# Reading an antibody interface with the SurA PpiC domain

The target is the PpiC domain of the chaperone SurA from Pseudoalteromonas atlantica: VAELKSRHILIKPSVILSDEKAEKMLTEFRKELLAGEADFAELAKEHSADPGSALRGGDLGWADPNVYVPAFRDTLQSLEVGEISQPVRSTHGWHLMQLMD

The starting binder is an antibody Fv with a heavy and a light chain: VH: QVQLQQSGPRLVRPSQTLSLTCAISGDSVNNPEWTWSWIRQSPSRGLEWLGRTYYFRQWTNDYAVSVKSRITVNPDTSRNQFTLQLNSVTPEDTALYYCARSPVGGLANPPGPFEYWGQGTLVTVSS VL: QSALTQPASVSGSPGQSITISCTGTSSDVGDYYFVNWYQQHPDKAPKVLLYENSKRASGVSSRFSGSKSGNTASLTISGLQAEDQADYHCSSSADETTVVFGGGTKLTVL

Modelled complex:
Amino acid sequence: VAELKSRHILIKPSVILSDEKAEKMLTEFRKELLAGEADFAELAKEHSADPGSALRGGDLGWADPNVYVPAFRDTLQSLEVGEISQPVRSTHGWHLMQLMD
Amino acid sequence: QVQLQQSGPRLVRPSQTLSLTCAISGDSVNNPEWTWSWIRQSPSRGLEWLGRTYYFRQWTNDYAVSVKSRITVNPDTSRNQFTLQLNSVTPEDTALYYCARSPVGGLANPPGPFEYWGQGTLVTVSS
Amino acid sequence: QSALTQPASVSGSPGQSITISCTGTSSDVGDYYFVNWYQQHPDKAPKVLLYENSKRASGVSSRFSGSKSGNTASLTISGLQAEDQADYHCSSSADETTVVFGGGTKLTVL
């Protein structure tokens, strides 16, 4: 099984951050990233709720995609190298992910 | 080399609070790469994870449901340690208590294993 | 919530291979949950043997191997040696924040 290199930004809904608003935040981040107006690593460092990757710019490194929860895994396997996903919901919250290699 | 050194009383009376300390050397309790857990072991229940503390932008605690109403895990950055407080103990809380470090898990992947363990403290709860 | 099921004891002779099972549910051992294995000698703290289902911790002999199929993880020890006599524990994440252990397996080397 081939490993994939990826990164992501997680926004976790809470009592003060609705599910809808979390998805909208990632939609706006994606727009900015596609327009070249933002940097993925900086957005992850500033906004991501994932303690395992946020301080490394969202970097998840090389991993067998089967170690991820199904929604994350399936989205990651559908991306082309360099592609930034639409916002995706998992049990962890909302993700914006990018396949790096 | 990371080492975890435990201290605390070994005999506690029922209804009192069990308090244990885990001192860390070779790493920092506020290092965002790691979580700091308490785990206990008894013949009847085997190993049982009780809870953890870790620092990511702020301090977070997670507790096992079975003890959530009675447990507190507190970090202390000035002494580079973390403590267990378990309130209202009964003889069923008699166990060998360990502290342990594990890598912080990402919300996209599960937490890692307990890589370093303290030496263990046998705590007896009896009158 | 529920403990993982391990056999209470297994035994083997030096040189044999033995396997210890760890069975849970789709919500704790299933496809995307990692199972870890620990070895514990008498009067010692547990020591990690395997993590992420099958990866060996630093310094662990290649005689120790792991696998997972369905809701069952397995630890296999080949070329059994006297020093392998110990308790063996599996663990998994029960959800995003909690950890569950198996009941433990005492391995006797005859």

The site on the target includes a largely helical stretch from Ala44 to Leu55, a mostly hydrophobic run from Asn66 to Pro70, and nearby Phe72 and Arg73. Strands contribute His8, Leu60 and His95, and loops add Lys12 and His92.

Binder residues are marked heavy or light and numbered sequentially along each chain, without an antibody numbering scheme. Every binding verdict, like every structure, comes from computation rather than measurement. Each step alters the current lead, the best design up to that point.

## 1. Heavy F56R

Suppose heavy F56R is introduced: what happens to binding? It is predicted to decrease, so the starting design remains the current lead.

Heavy Phe56, in CDR-H2, rests against target Ala49, Asp50, Pro51 and Ala54. The arginine variant cannot be placed reliably, so its contacts are unknown. A flat ring probably suits these alanine and proline surfaces better than a flexible, charged chain does.

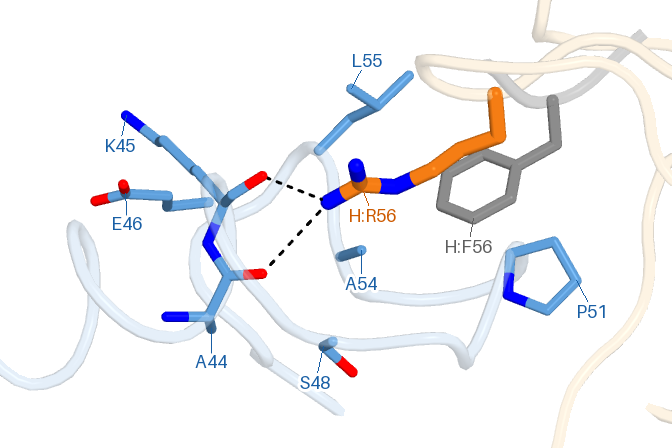
Heavy F56R, with the old side chain gray, the new one orange and target residues, including Ser48, Pro51 and Ala54, blue. Throughout, dashed lines are the polar contacts of just the one model drawn; the discussion ignores those that don't recur across predictions.

## 2. Heavy L107F

Would heavy L107F hurt the binder's grip on the target? No, it is predicted to improve it, and the swap enters the current lead.

Heavy Leu107, in CDR-H3, engages only target His92, through packing and a backbone hydrogen bond. Phenylalanine settles among target His8, Leu60, Tyr68, Val69, Phe72, His92 and His95, and the backbone bond now goes to target Asp50. The larger ring appears to fill a pocket whose aromatic and aliphatic walls suit it.

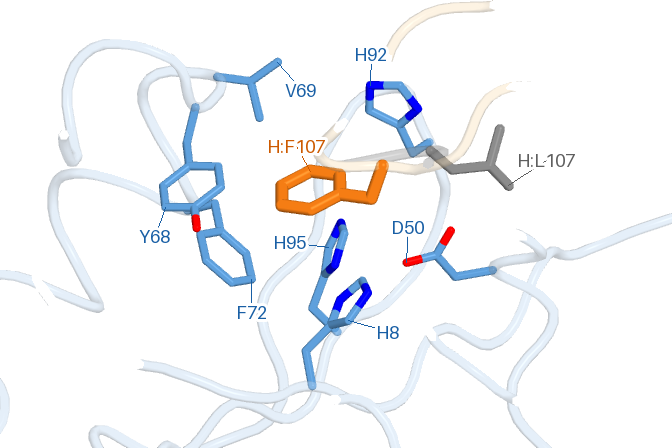
Heavy L107F with target His8, Asp50, Tyr68, Phe72, His92 and His95.

## 3. Heavy F107R

Is heavy F107R good or bad for binding? Very bad, the prediction says, and the current lead keeps phenylalanine.

The swap removes the ring that lies among target Leu60, Tyr68, Phe72 and the histidines, and no dependable arrangement emerges for arginine. Burying a charge means stripping away its water, a cost this pocket probably cannot repay.

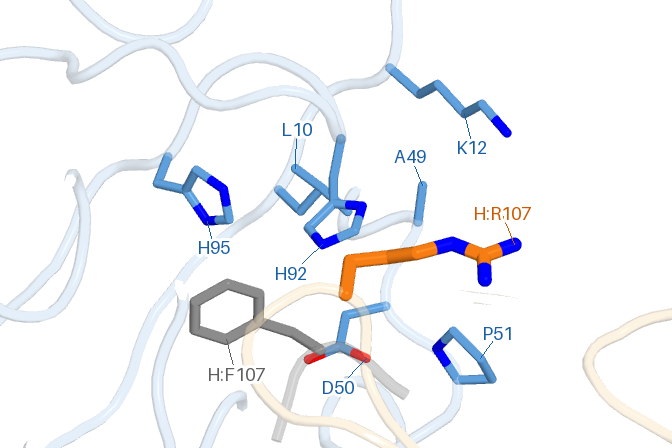
Heavy F107R with target Leu10, Lys12, Asp50, His92 and His95.

## 4. Light T97V

Does light T97V leave binding unchanged? Yes, predicted binding is about the same, and the swap is not kept.

Valine resembles threonine in shape but has a methyl in place of the hydroxyl. Neither makes a lasting contact with the target from this CDR-L3 position, which may be why the change in polarity matters little.

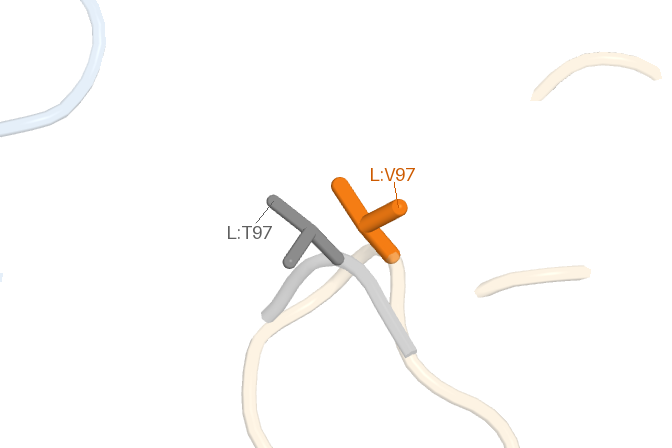
Light T97V, with the old binder laid onto the new pose and no target residue near enough to draw.

## 5. Heavy G106A

What happens to binding if heavy G106A is introduced? Modelled binding falls, and the current lead stands.

Heavy Gly106, in CDR-H3, only grazes target Asp50, Pro51 and Gly52. Alanine adds a methyl and restricts the backbone, but the variant's placement is too uncertain for contacts to explain the loss.

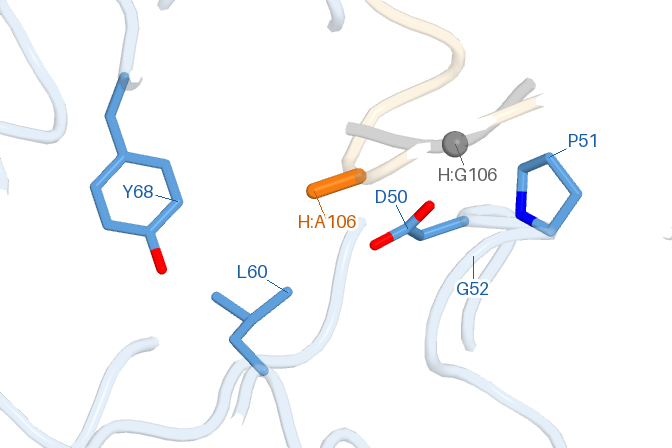
Heavy G106A with target Asp50, Pro51, Gly52, Leu60 and Tyr68.

## 6. Heavy F56Y

Would heavy F56Y loosen the binder's hold? No, binding is expected to hold steady, and the current lead retains phenylalanine.

Tyrosine covers the same target residues: Ala49, Asp50, Pro51 and Ala54. Elsewhere, light Tyr32 picks up target Val67 and light Asp95 gains a backbone hydrogen bond to target Thr91, without evident benefit. In this setting the ring seems to do the work while the hydroxyl is tolerated.

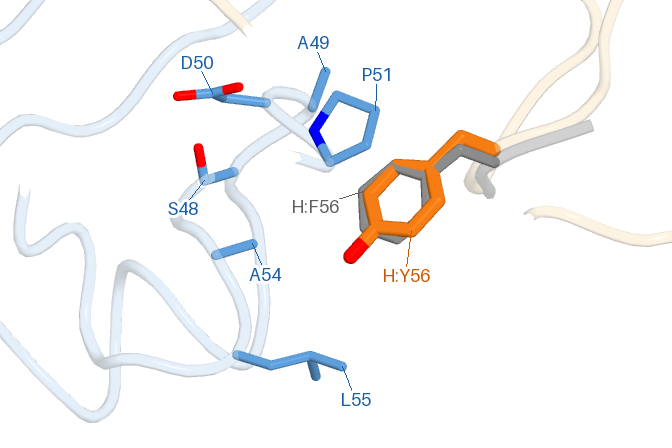
Heavy F56Y with target Ala49, Asp50, Pro51 and Ala54.

## 7. Heavy G106M

Good or bad for binding: heavy G106M? Bad, as modelled, so the swap is dropped.

Where glycine skims the surface, methionine reaches target Leu60 and Tyr68, and light Phe34 gains contact with target Val67. Added contacts therefore do not guarantee a better design. Fitting a long, flexible side chain here may cost more than its packing returns.

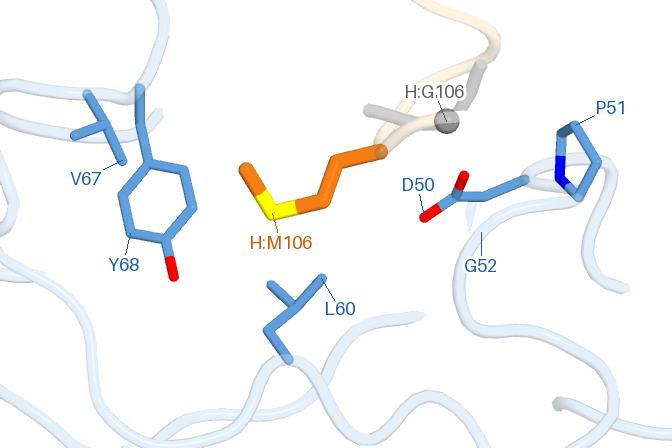
Heavy G106M with target Gly52, Leu60, Val67 and Tyr68.

## 8. Light D31S

Is binding unchanged by light D31S? Yes, the prediction hardly moves, and the current lead stays as it is.

Light Asp31, in CDR-L1, just brushes target Asn66, while serine has no consistent partner. Heavy Ala108 gains contact with target Tyr68, to no clear effect. The negative charge at this edge of the interface appears dispensable.

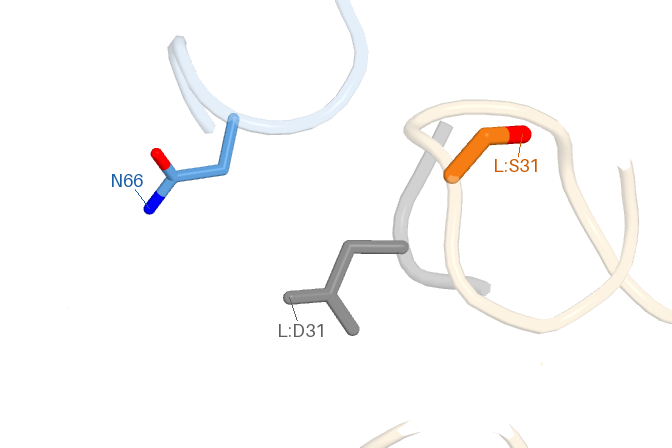
Light D31S with target Asn66.

## 9. Heavy G106T

Suppose heavy G106T goes in: how does binding respond? Predicted binding increases, and this variant becomes the current lead.

Threonine turns glycine's glancing contact into packing against target Gly52 and Leu60. Heavy Phe107 gains packing with target Asp50 and loses target Val69, heavy Ala108 meets target Tyr68, and light Phe34 meets target Val67. Since alanine and methionine both fare worse than glycine, the likely advantage is threonine's compact, branched shape rather than bulk alone.

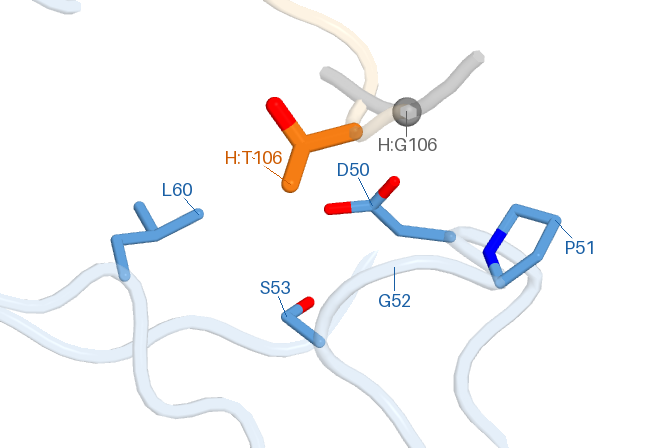
Heavy G106T with target Asp50, Gly52, Ser53 and Leu60.

## 10. Heavy F56Y

With heavy Thr106 in place, would heavy F56Y hurt the grip? Yes, it is predicted to weaken binding, and it is set aside.

In the current lead, heavy Phe56 lies against target Ala49, Pro51 and Ala54. Tyrosine keeps Pro51 but trades the alanines for target Leu55 and a hydrogen bond to the backbone of target Ser48. That bond apparently fails to make up for the altered packing. The same swap is neutral in step 6, so a result need not transfer between backgrounds.

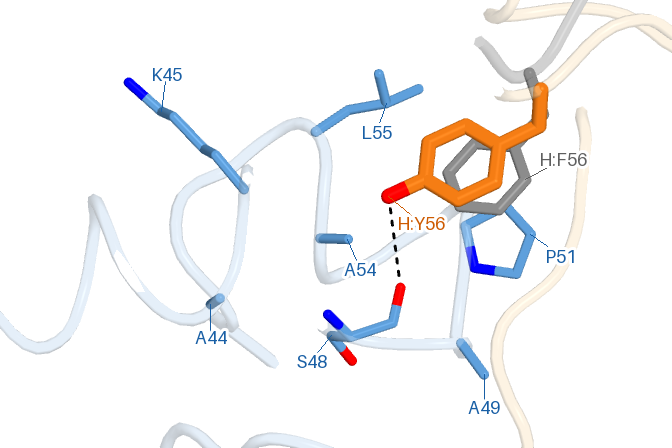
Heavy F56Y with target Ser48, Ala49, Pro51, Ala54 and Leu55.

## 11. Light Y32H

Is light Y32H good or bad for binding? Neither, according to the prediction, so tyrosine stays.

Light Tyr32, in CDR-L1, lies along target Tyr68, Val69 and Pro70. Histidine leans on target Val67 instead. The smaller ring may compensate by using a neighbouring part of the same hydrophobic patch.

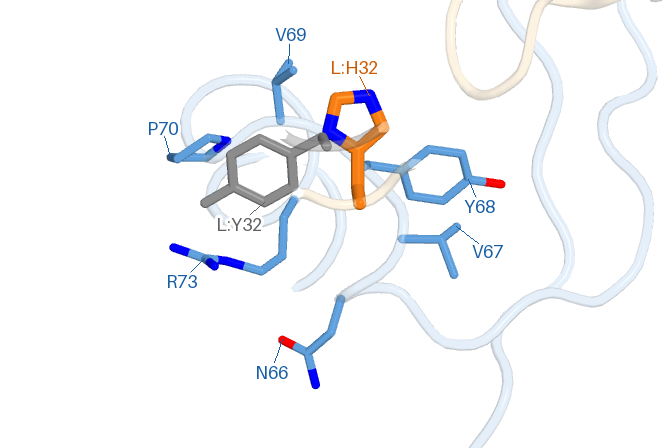
Light Y32H with target Val67, Tyr68, Val69 and Pro70.

## 12. Heavy T60V and light D31G

Do heavy T60V and light D31G together leave binding unchanged? No, computed binding goes up, and both swaps join the current lead.

Neither heavy position 60, in CDR-H2, nor light position 31 holds a stable target contact before or after, so contacts do not explain the gain. An effect on loop shape is possible, but neither swap can be credited separately.

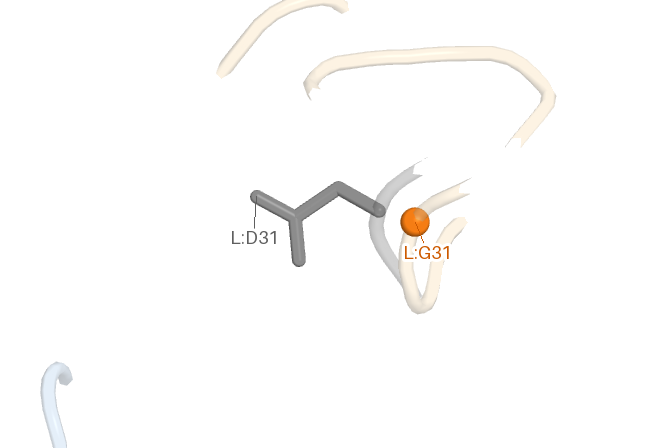
Light D31G, with no target residue close enough to draw.

## 13. Heavy F107L

What happens to binding when heavy F107L is introduced? It is expected to decrease, and phenylalanine remains in the current lead.

This time leucine reaches target His8, Leu60, Tyr68, Phe72, His92 and His95 and keeps the backbone hydrogen bond to target Asp50. However, it loses phenylalanine's packing against Asp50, and heavy Thr106 loses target Leu60. Leucine seems able to occupy the pocket while filling it less well than a broad aromatic ring.

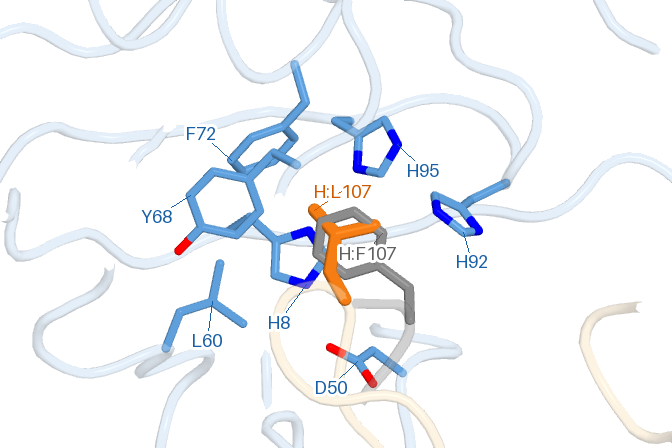
Heavy F107L with target His8, Asp50, Leu60, Tyr68, Phe72 and His92.

## 14. Heavy V104I

Would heavy V104I weaken the binder's grip? No, modelled binding holds about steady, and the swap is not carried forward.

Both side chains touch target Pro51 from CDR-H3. Isoleucine's extra carbon finds no new partner, and heavy Phe56 loses contact with target Ala49 at no clear cost. Either branched hydrophobic residue appears adequate here.

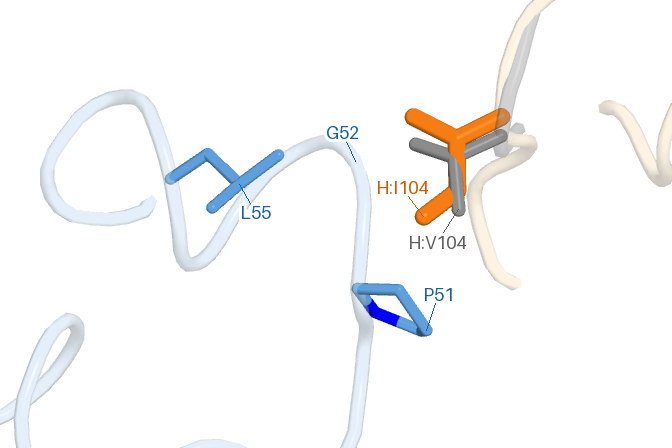
Heavy V104I with target Pro51, Gly52 and Leu55.

## 15. Light Y32V

Good or bad for binding: light Y32V? The predicted effect is bad, and the current lead is unchanged.

Tyrosine spans target Tyr68, Val69 and Pro70, whereas valine scarcely reaches target Val67. Given that histidine is tolerated, this position probably depends on the reach and flat face of a ring more than on hydrophobicity alone.

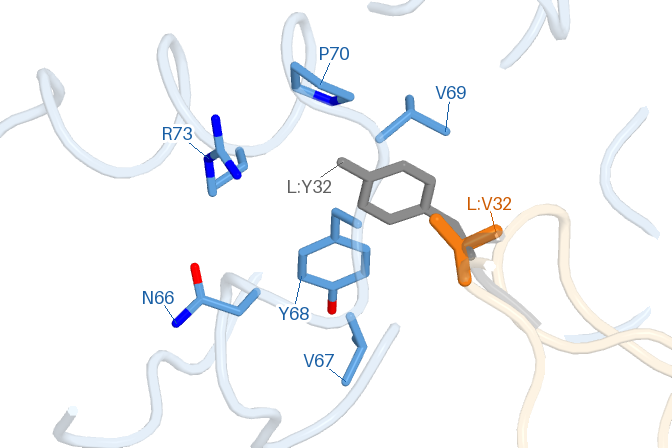
Light Y32V with target Val67, Tyr68, Val69 and Pro70.

## 16. Heavy P111N

Does heavy P111N leave binding unchanged? No, predicted binding rises sharply, and the variant takes over as the current lead.

Neither proline nor asparagine maintains contact with the target from this CDR-H3 position, so direct contacts offer no explanation. Replacing proline frees the backbone and restores an amide hydrogen, which might help the loop present heavy Thr106 and Phe107.

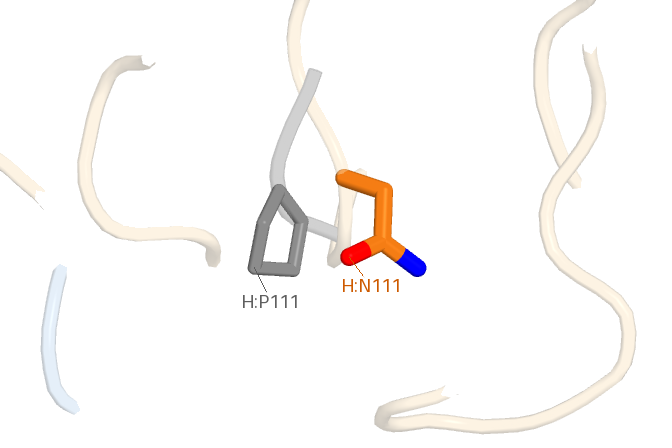
Heavy P111N, with no target residue within drawing range.

## 17. Heavy F107D

If heavy F107D is introduced, what becomes of binding? It drops steeply in the prediction, and the swap is discarded.

Aspartate keeps target His8, Asp50 and His92, along with the backbone hydrogen bond, but gives up target Leu60, Tyr68, Phe72 and His95. It also brings a negative charge close to that of target Asp50. Light Tyr32 loses its packing with target Tyr68, as does light Glu96 with target His92. An underfilled pocket and charge repulsion probably act together.

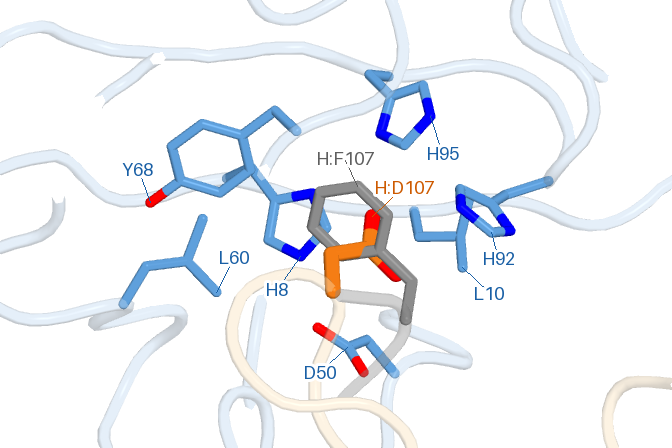
Heavy F107D with target His8, Asp50, Leu60, Tyr68, His92 and His95.

## 18. Heavy T106S

Would heavy T106S hurt the binder's hold on the target? Yes, computed binding weakens, so threonine stays.

Heavy Thr106 sits against target Gly52, Ser53 and Leu60, while serine makes only faint contact with target Asp50 and Gly52. Serine retains the hydroxyl and lacks the methyl, which suggests that threonine's branch supplies the fit.

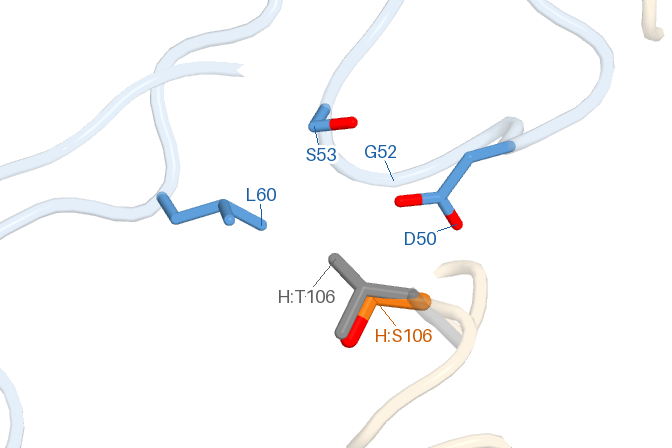
Heavy T106S with target Asp50, Gly52, Ser53 and Leu60.

## The best design

The best design overall comes from step 16 and is predicted to bind far better than the start, with a confidently modelled interface. It carries heavy T60V, G106T, L107F and P111N, plus light D31G.

Its sequence is: VH: QVQLQQSGPRLVRPSQTLSLTCAISGDSVNNPEWTWSWIRQSPSRGLEWLGRTYYFRQWVNDYAVSVKSRITVNPDTSRNQFTLQLNSVTPEDTALYYCARSPVGTFANPNGPFEYWGQGTLVTVSS VL: QSALTQPASVSGSPGQSITISCTGTSSDVGGYYFVNWYQQHPDKAPKVLLYENSKRASGVSSRFSGSKSGNTASLTISGLQAEDQADYHCSSSADETTVVFGGGTKLTVL

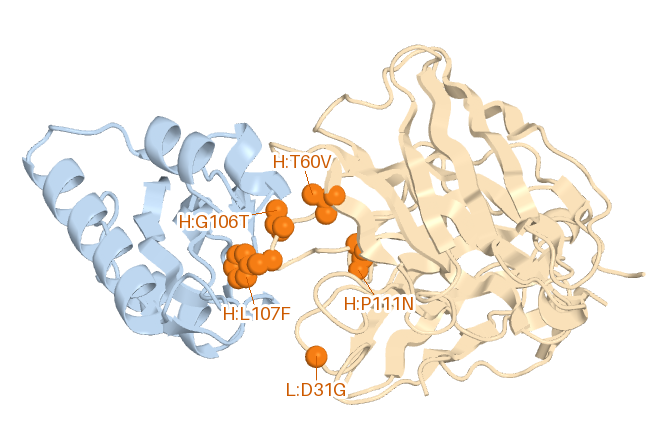
The whole final complex, with the target pale blue, the binder pale orange and side chains that differ from the start as orange spheres.

## What this target wants from a binder

Above all, the predictions favor phenylalanine at heavy 107, in the pocket formed by target His8, Leu60, Tyr68, Phe72, His92 and His95. Beside it they favor the short, branched threonine at heavy 106. Rings are also preferred on the flanks: phenylalanine at heavy 56 against target Ala49, Pro51 and Ala54, and tyrosine or histidine at light 32 along target Val67 to Pro70.

Polar contacts complete the modelled interface, although no step tests them. Heavy Arg57 hydrogen-bonds to the backbone of target Lys45, Glu46 and Ser48, and heavy Gly105 pairs backbone to backbone with target Gly52. Light Glu96 forms a salt bridge with target Lys12 and a hydrogen bond with target His92. Away from direct contact, the predictions favor heavy Asn111 and the combination of heavy Val60 with light Gly31.

They argue most strongly against a charge of either sign at heavy 107, where leucine also falls short. They also favor avoiding alanine, serine or methionine at heavy 106, valine at light 32, and arginine at heavy 56, as well as tyrosine there once heavy Thr106 is present.